# Nanobody design review: an IrrE N-terminal-like domain

The target was an IrrE N-terminal-like domain-containing protein from a Chloroflexota bacterium.

Target sequence: MKPDKVNIHGVIYTIEYFNKPSEVDIFKRDSLWGQIDYWTRTIRVYDNNRNTQDIWKTIMHEILHGIASDLNLKDLDKNEDTIDMLARSLVDTLFRNDWLNFGEKNDHIS

Starting nanobody, numbered sequentially along the chain: DVQLVESGGGLVQAGGSLRLSCAASGFTDSDDLEYWGRQAPGKGREWVSGIDLQGRETAYASSVKGRFTISRDNAKNTLYLQMNNLKPEDTALYYCVKWVRYDGSPLYYGSFKSYWGQGTQVTVSS

All structures and outcomes here came from computational prediction, not laboratory measurement.

## Step 1: Y35S/L107Y

Binder Y35, in CDR1, lay against target I26, F27, D37 and W39 and hydrogen-bonded to D37, while L107, in CDR3, had no stable contact. With Y35S/L107Y, the modelled complex seemed far more loosely bound than the baseline, the best design so far. No reliable pose emerged, possibly because serine was too small to replace the ring.

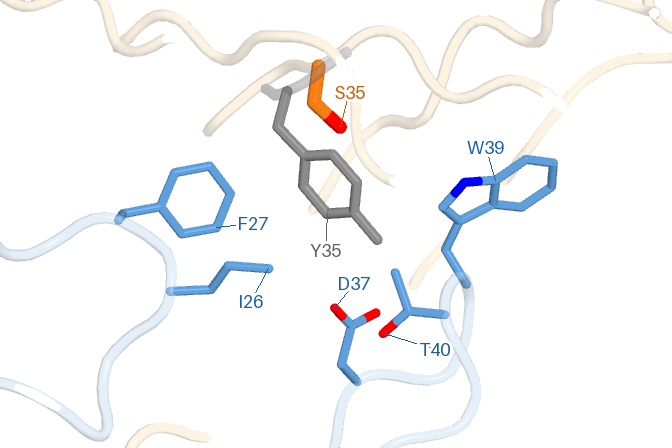
Y35S beside target I26, F27, D37 and W39, with the old side chain gray, the new one orange and target residues blue. Here and below, any dashes link polar atoms that lie close in one sampled model; a bond that most other predictions lack is treated as absent in the text.

## Step 2: W99M/D103V

In CDR3, W99 covered target I26, F27, Q35 and D37, and D103 grazed target K78. This binder was predicted to bind more weakly than the baseline. Valine still grazed K78, but methionine only brushed F27 and D37, suggesting that a flexible chain could not replace the broad indole.

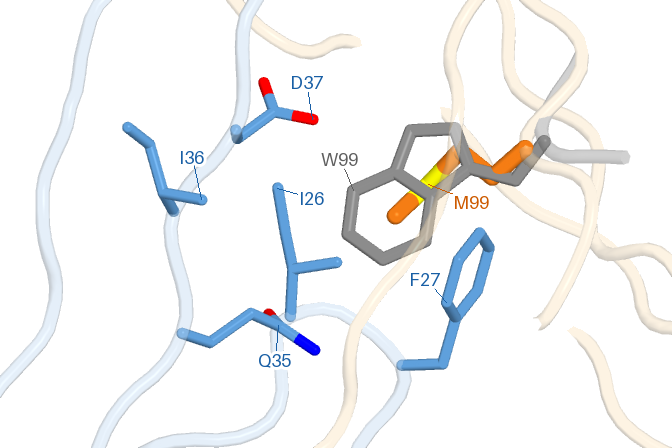
W99M near target I26, F27, Q35 and D37.

## Step 3: D52Y/Y108H

D52, in CDR2, lightly touched target R29, and Y108, in CDR3, had no persistent partner. After D52Y/Y108H, predicted affinity held, and the baseline was kept. The new tyrosine met target F27, and histidine lay against target W33 with a backbone-to-backbone hydrogen bond. Losses elsewhere, including binder Y35's contact with target I26, may have offset these gains.

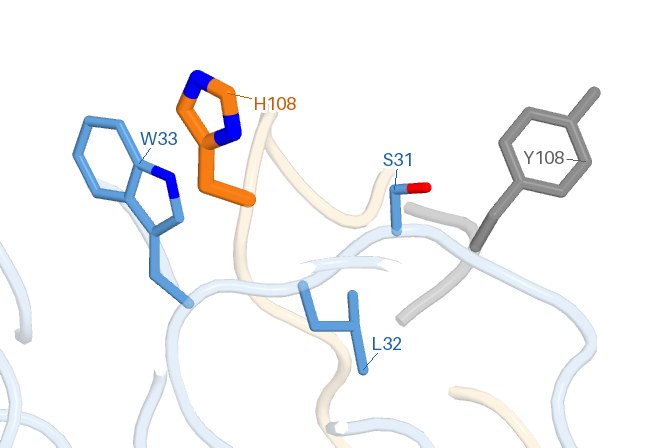
Y108H near target S31, L32 and W33, with the old binder overlaid on the new pose.

## Step 4: W99F/D103S

These edits replaced the indole spanning target I26, F27, Q35 and D37 and the aspartate skimming target K78. The computed result was a loss in binding relative to the baseline. Phenylalanine kept only F27 and D37, serine found no stable partner, and binder Y102 lost its hydrogen bond to target D77. The smaller ring probably covered too little surface.

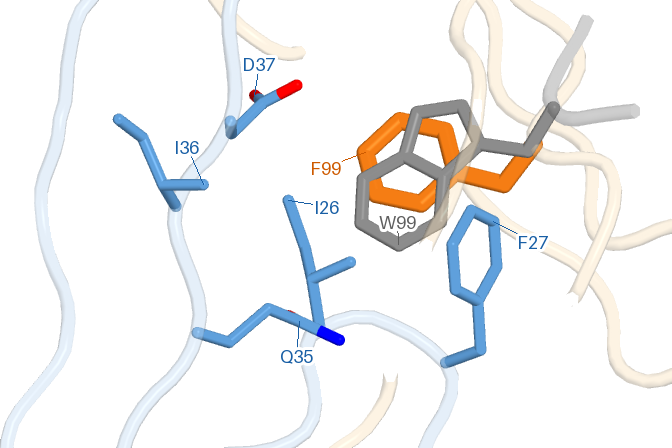
W99F near target I26, F27, Q35 and D37.

## Step 5: Y35F/Y108W

Binder Y35 hydrogen-bonded to target D37 amid I26, F27 and W39, while Y108 lacked a steady contact. With Y35F/Y108W, the predicted complex seemed more loosely bound. Phenylalanine retained only F27, binder W47 took up D37 and W39, and the new tryptophan reached target L32. The rearrangement suggested that the tyrosine hydroxyl helped position its ring.

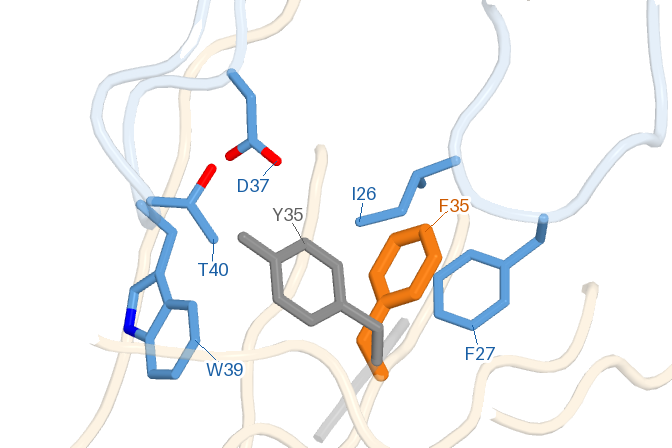
Y35F near target I26, F27, D37 and W39.

## Step 6: Y35K/Y102W

Binder Y35 occupied the patch around target D37, and Y102, in CDR3, touched target K74, D77 and K78, hydrogen-bonding to D77. This binder was predicted to bind far more weakly than the baseline. Its placement was uncertain. Lysine could in principle pair with D37, but it lacked a flat face for the neighbouring aromatics.

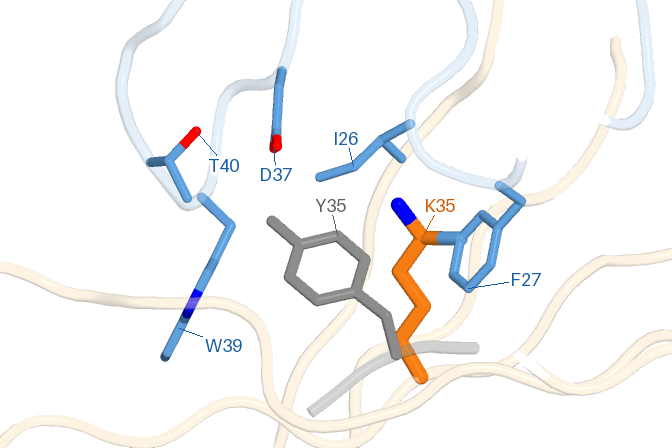
Y35K near target I26, F27, D37 and W39.

## Step 7: W99F/D103R

Binder W99 rested on target I26, F27, Q35 and D37, with D103 at the edge of target K78. Following W99F/D103R, predicted affinity decreased. Phenylalanine now held only Q35 and D37, and arginine made no lasting contact. As in step 4, the smaller ring seemed unable to span the patch.

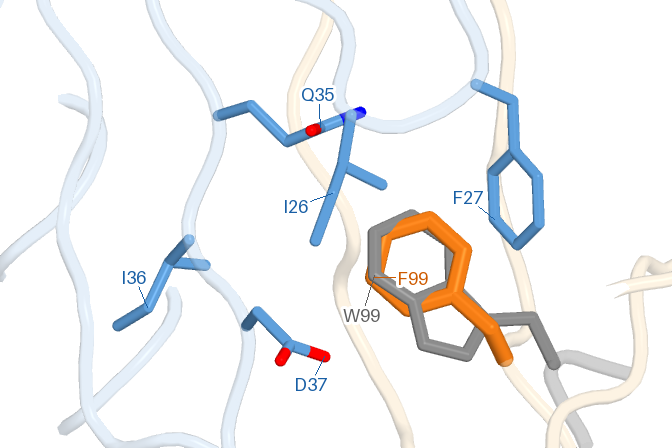
W99F near target I26, F27, Q35 and D37.

## Step 8: L107I/S114P

In CDR3, L107 had no steady partner and S114 leaned on target Y38. Modelled binding showed a loss relative to the baseline. Isoleucine remained unengaged, proline still touched Y38, and binder R45 lost target T40. These small contact changes did not clearly explain the result.

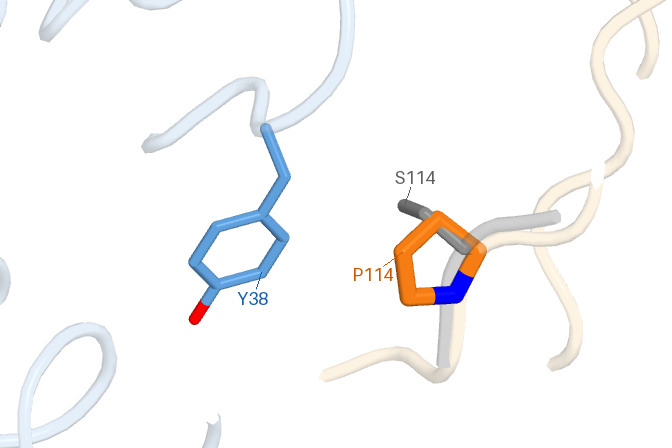
S114P beside target Y38.

## Step 9: E57Q/V97Y

E57, in CDR2, brushed target R29, and V97, in CDR3, sat against target W39. With E57Q/V97Y, the modelled complex seemed much more loosely bound. There was no dependable pose to inspect, but tyrosine may have overcrowded a space suited to valine.

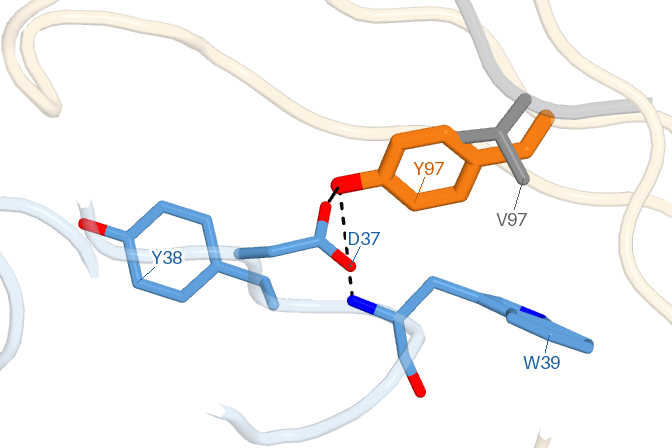
V97Y near target D37, Y38 and W39.

## Step 10: W99E/Y102L

Binder W99 covered the patch from target I26 and F27 to D37, while Y102 contacted target K74, D77 and K78. This binder was expected to bind more weakly than the baseline. Leucine kept D77 and K78. Glutamate formed a salt bridge with target R29 but sat near the negative D37, so repulsion and lost aromatic packing probably outweighed the bridge.

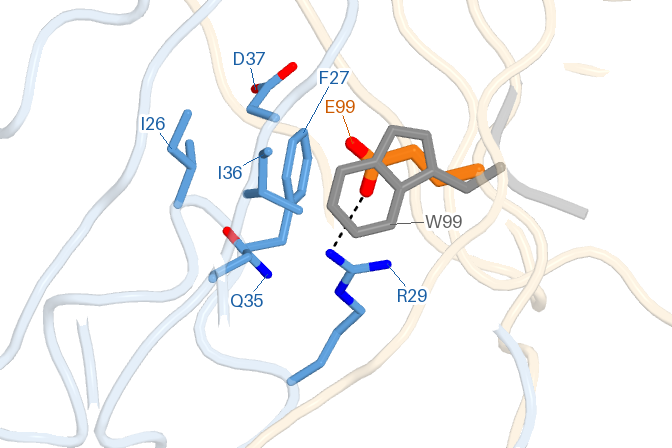
W99E near target F27, R29 and D37.

## Step 11: S111Y/S114K

In CDR3, S111 hydrogen-bonded to target E80 and the backbone of D77, and S114 touched target Y38. As a result of S111Y/S114K, predicted affinity fell sharply. The binder had no trustworthy placement. A bulky ring may have disrupted the serine's close hydrogen bonds, though lysine could also have contributed.

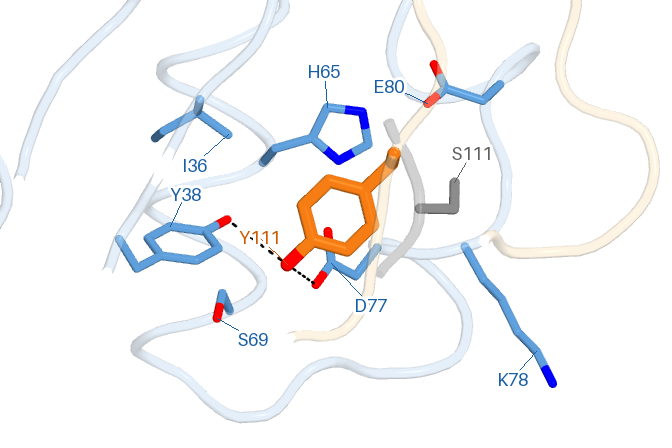
S111Y near target D77, K78 and E80.

## Step 12: D103S/F112Y

In CDR3, D103 and F112 made only glancing contact with target K78 and Y38, respectively. The computed result was a gain in binding, and this variant became the baseline. Both contacts stayed marginal, while binder P106 picked up target E80 and binder Y102 lost target K74. The contacts offered no clear explanation.

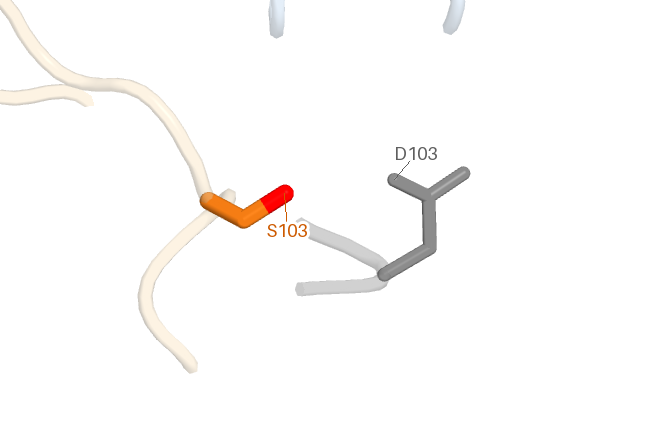
D103S with the old binder overlaid on the new pose and no target residue close enough to draw.

## Step 13: Y108H/Y112F

In the new baseline, binder Y108 lay against target W33 with a backbone-to-backbone hydrogen bond, and Y112 grazed target Y38. With Y108H/Y112F, the predicted complex seemed about as tightly bound, so the baseline stayed. These contacts all survived, plausibly because either ring could cover W33 and the hydrogen bond needed only the main chain.

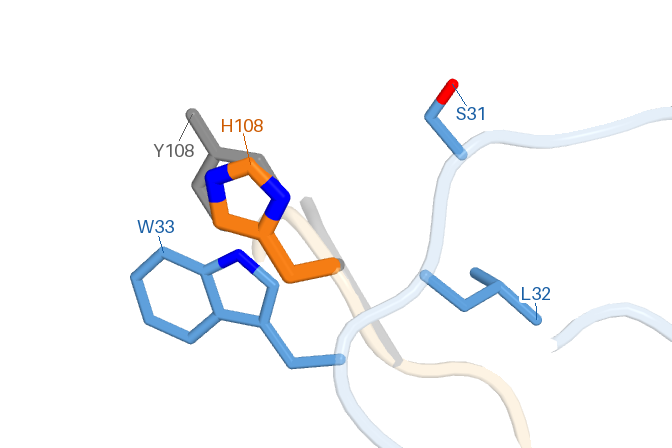
Y108H near target S31, L32 and W33.

## Step 14: Y102L/S114Q

Binder Y102 rested on target D77 and K78, and S114 on target Y38. This binder was predicted to bind more strongly and became the baseline. Leucine preserved both contacts. Glutamine kept Y38 and added hydrogen bonds to the target backbone at I36 and Y38. Its longer reach and neutral amide offered a likely explanation, although the edits were not separated.

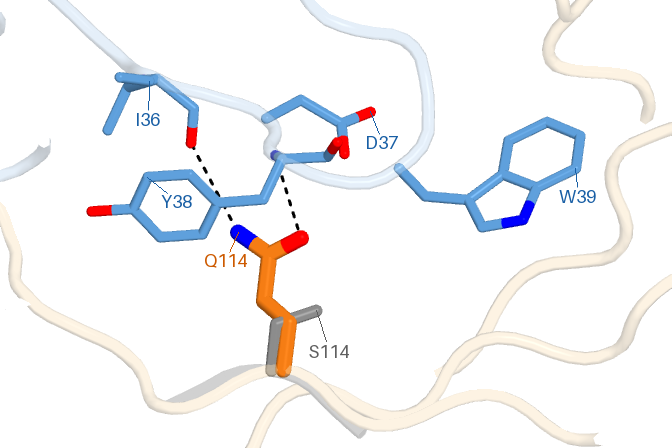
S114Q near target I36, D37, Y38 and W39.

## Step 15: P106T/G110M

In CDR3, P106 had no steady contact in this baseline, and G110 hydrogen-bonded through its backbone to target E80. After P106T/G110M, predicted affinity increased, and both edits were carried forward. Threonine packed against E80, while methionine kept the backbone bond and reached target D30. The added contact surface from either or both may have helped.

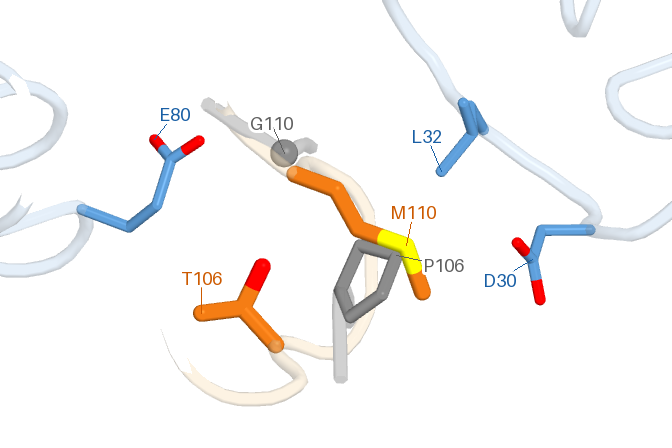
G110M and P106T near target D30, L32 and E80.

## Step 16: L102Y/Q114E

Binder L102 touched target D77 and K78, and Q114 hydrogen-bonded to the target backbone at I36 and Y38. Modelled binding showed a loss relative to the baseline. Tyrosine kept leucine's contacts, while the glutamate residue bonded to the backbone at Y38 and W39 and lay close to target D37. Charge repulsion was a plausible cost, though the return to tyrosine may also have mattered.

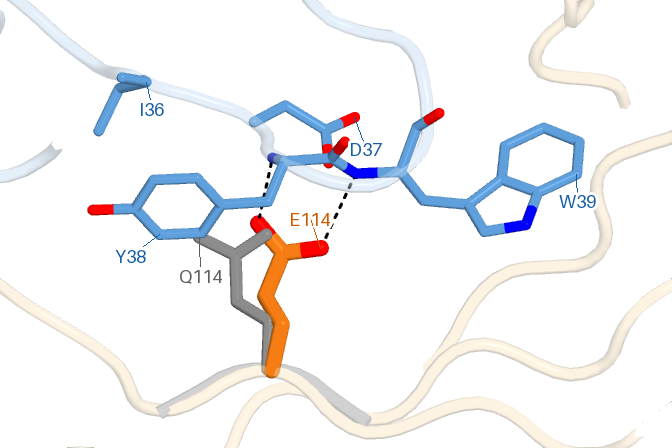
Q114E near target I36, D37, Y38 and W39.

## Step 17: R101Y/Y109Q

In CDR3, R101 had no stable partner, whereas Y109 now nestled among target W33, G34, T58 and H61, hydrogen-bonding to T58. With R101Y/Y109Q, the predicted complex seemed more loosely bound. The new tyrosine stayed unengaged and glutamine held only H61, with a hydrogen bond. Binder T106 also lost target E80, and M110 its bond to it, suggesting that the ring had steadied the loop.

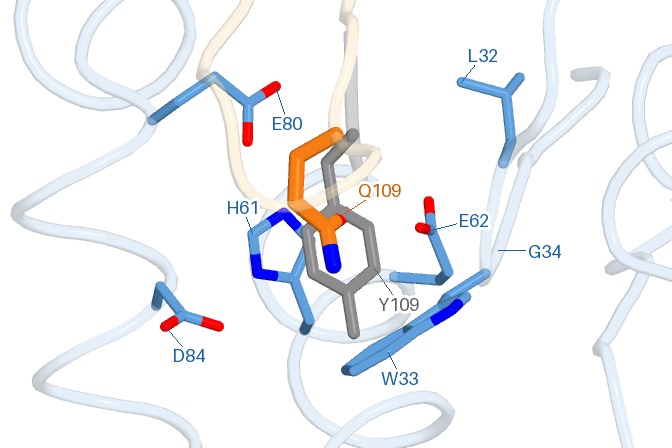
Y109Q near target W33, G34, H61 and E80.

## Step 18: Y35V/Y109L

Binder Y35 and Y109 each combined ring packing with a hydrogen bond, to target D37 and T58 respectively. This binder was predicted to bind far more weakly than the baseline. Valine kept only target F27, leucine shifted to target D84, and binder T106 and M110 lost the same links to target E80. Neither aliphatic side chain appeared able to replace a tyrosine.

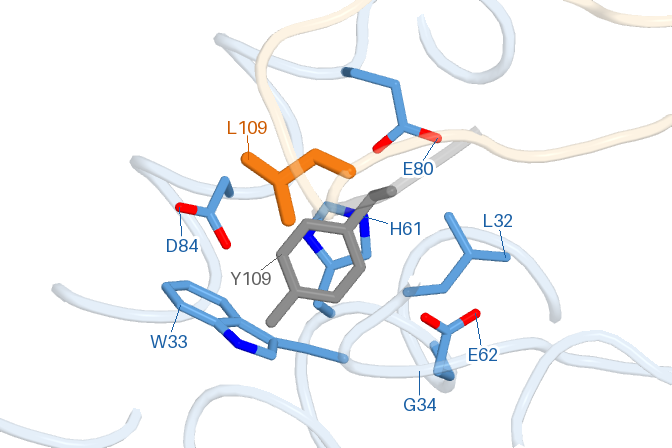
Y109L near target W33, H61, E80 and D84.

## What the target wants from a binder

The best design came from step 15 and carried Y102L/D103S/P106T/G110M/F112Y/S114Q. It had a confidently modelled interface and was predicted to bind far better than the starting nanobody.

Final sequence: DVQLVESGGGLVQAGGSLRLSCAASGFTDSDDLEYWGRQAPGKGREWVSGIDLQGRETAYASSVKGRFTISRDNAKNTLYLQMNNLKPEDTALYYCVKWVRLSGSTLYYMSYKQYWGQGTQVTVSS

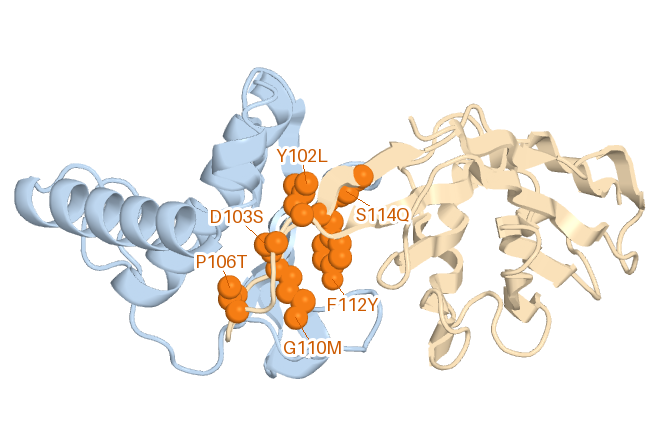
The final complex, with the target pale blue, the binder pale orange and the changed side chains as orange spheres.

The predictions favored large aromatics over the target surface formed by I26, F27, Q35, D37 and W39: binder Y35, with its hydroxyl for D37, and the broad W99. Compact binder V97 sat against target W39, along with framework R45, Y95 and W116. Binder Y109 suited the site around target W33, T58 and H61, while position 108 accepted tyrosine or histidine.

Near target D77, K78 and E80, the models favored a small hydrogen-bonding serine at binder 111, accompanied by L102, S103, T106 and M110. Neutral glutamine at binder 114 suited the target backbone at I36 and Y38.

The predictions argued against shrinking the aromatics at binder 35, 99 or 109, removing Y35's hydroxyl, adding bulk at 97 or 111, or placing a negative charge beside target D37. Because every step paired two edits, these preferences for individual positions remained inferences.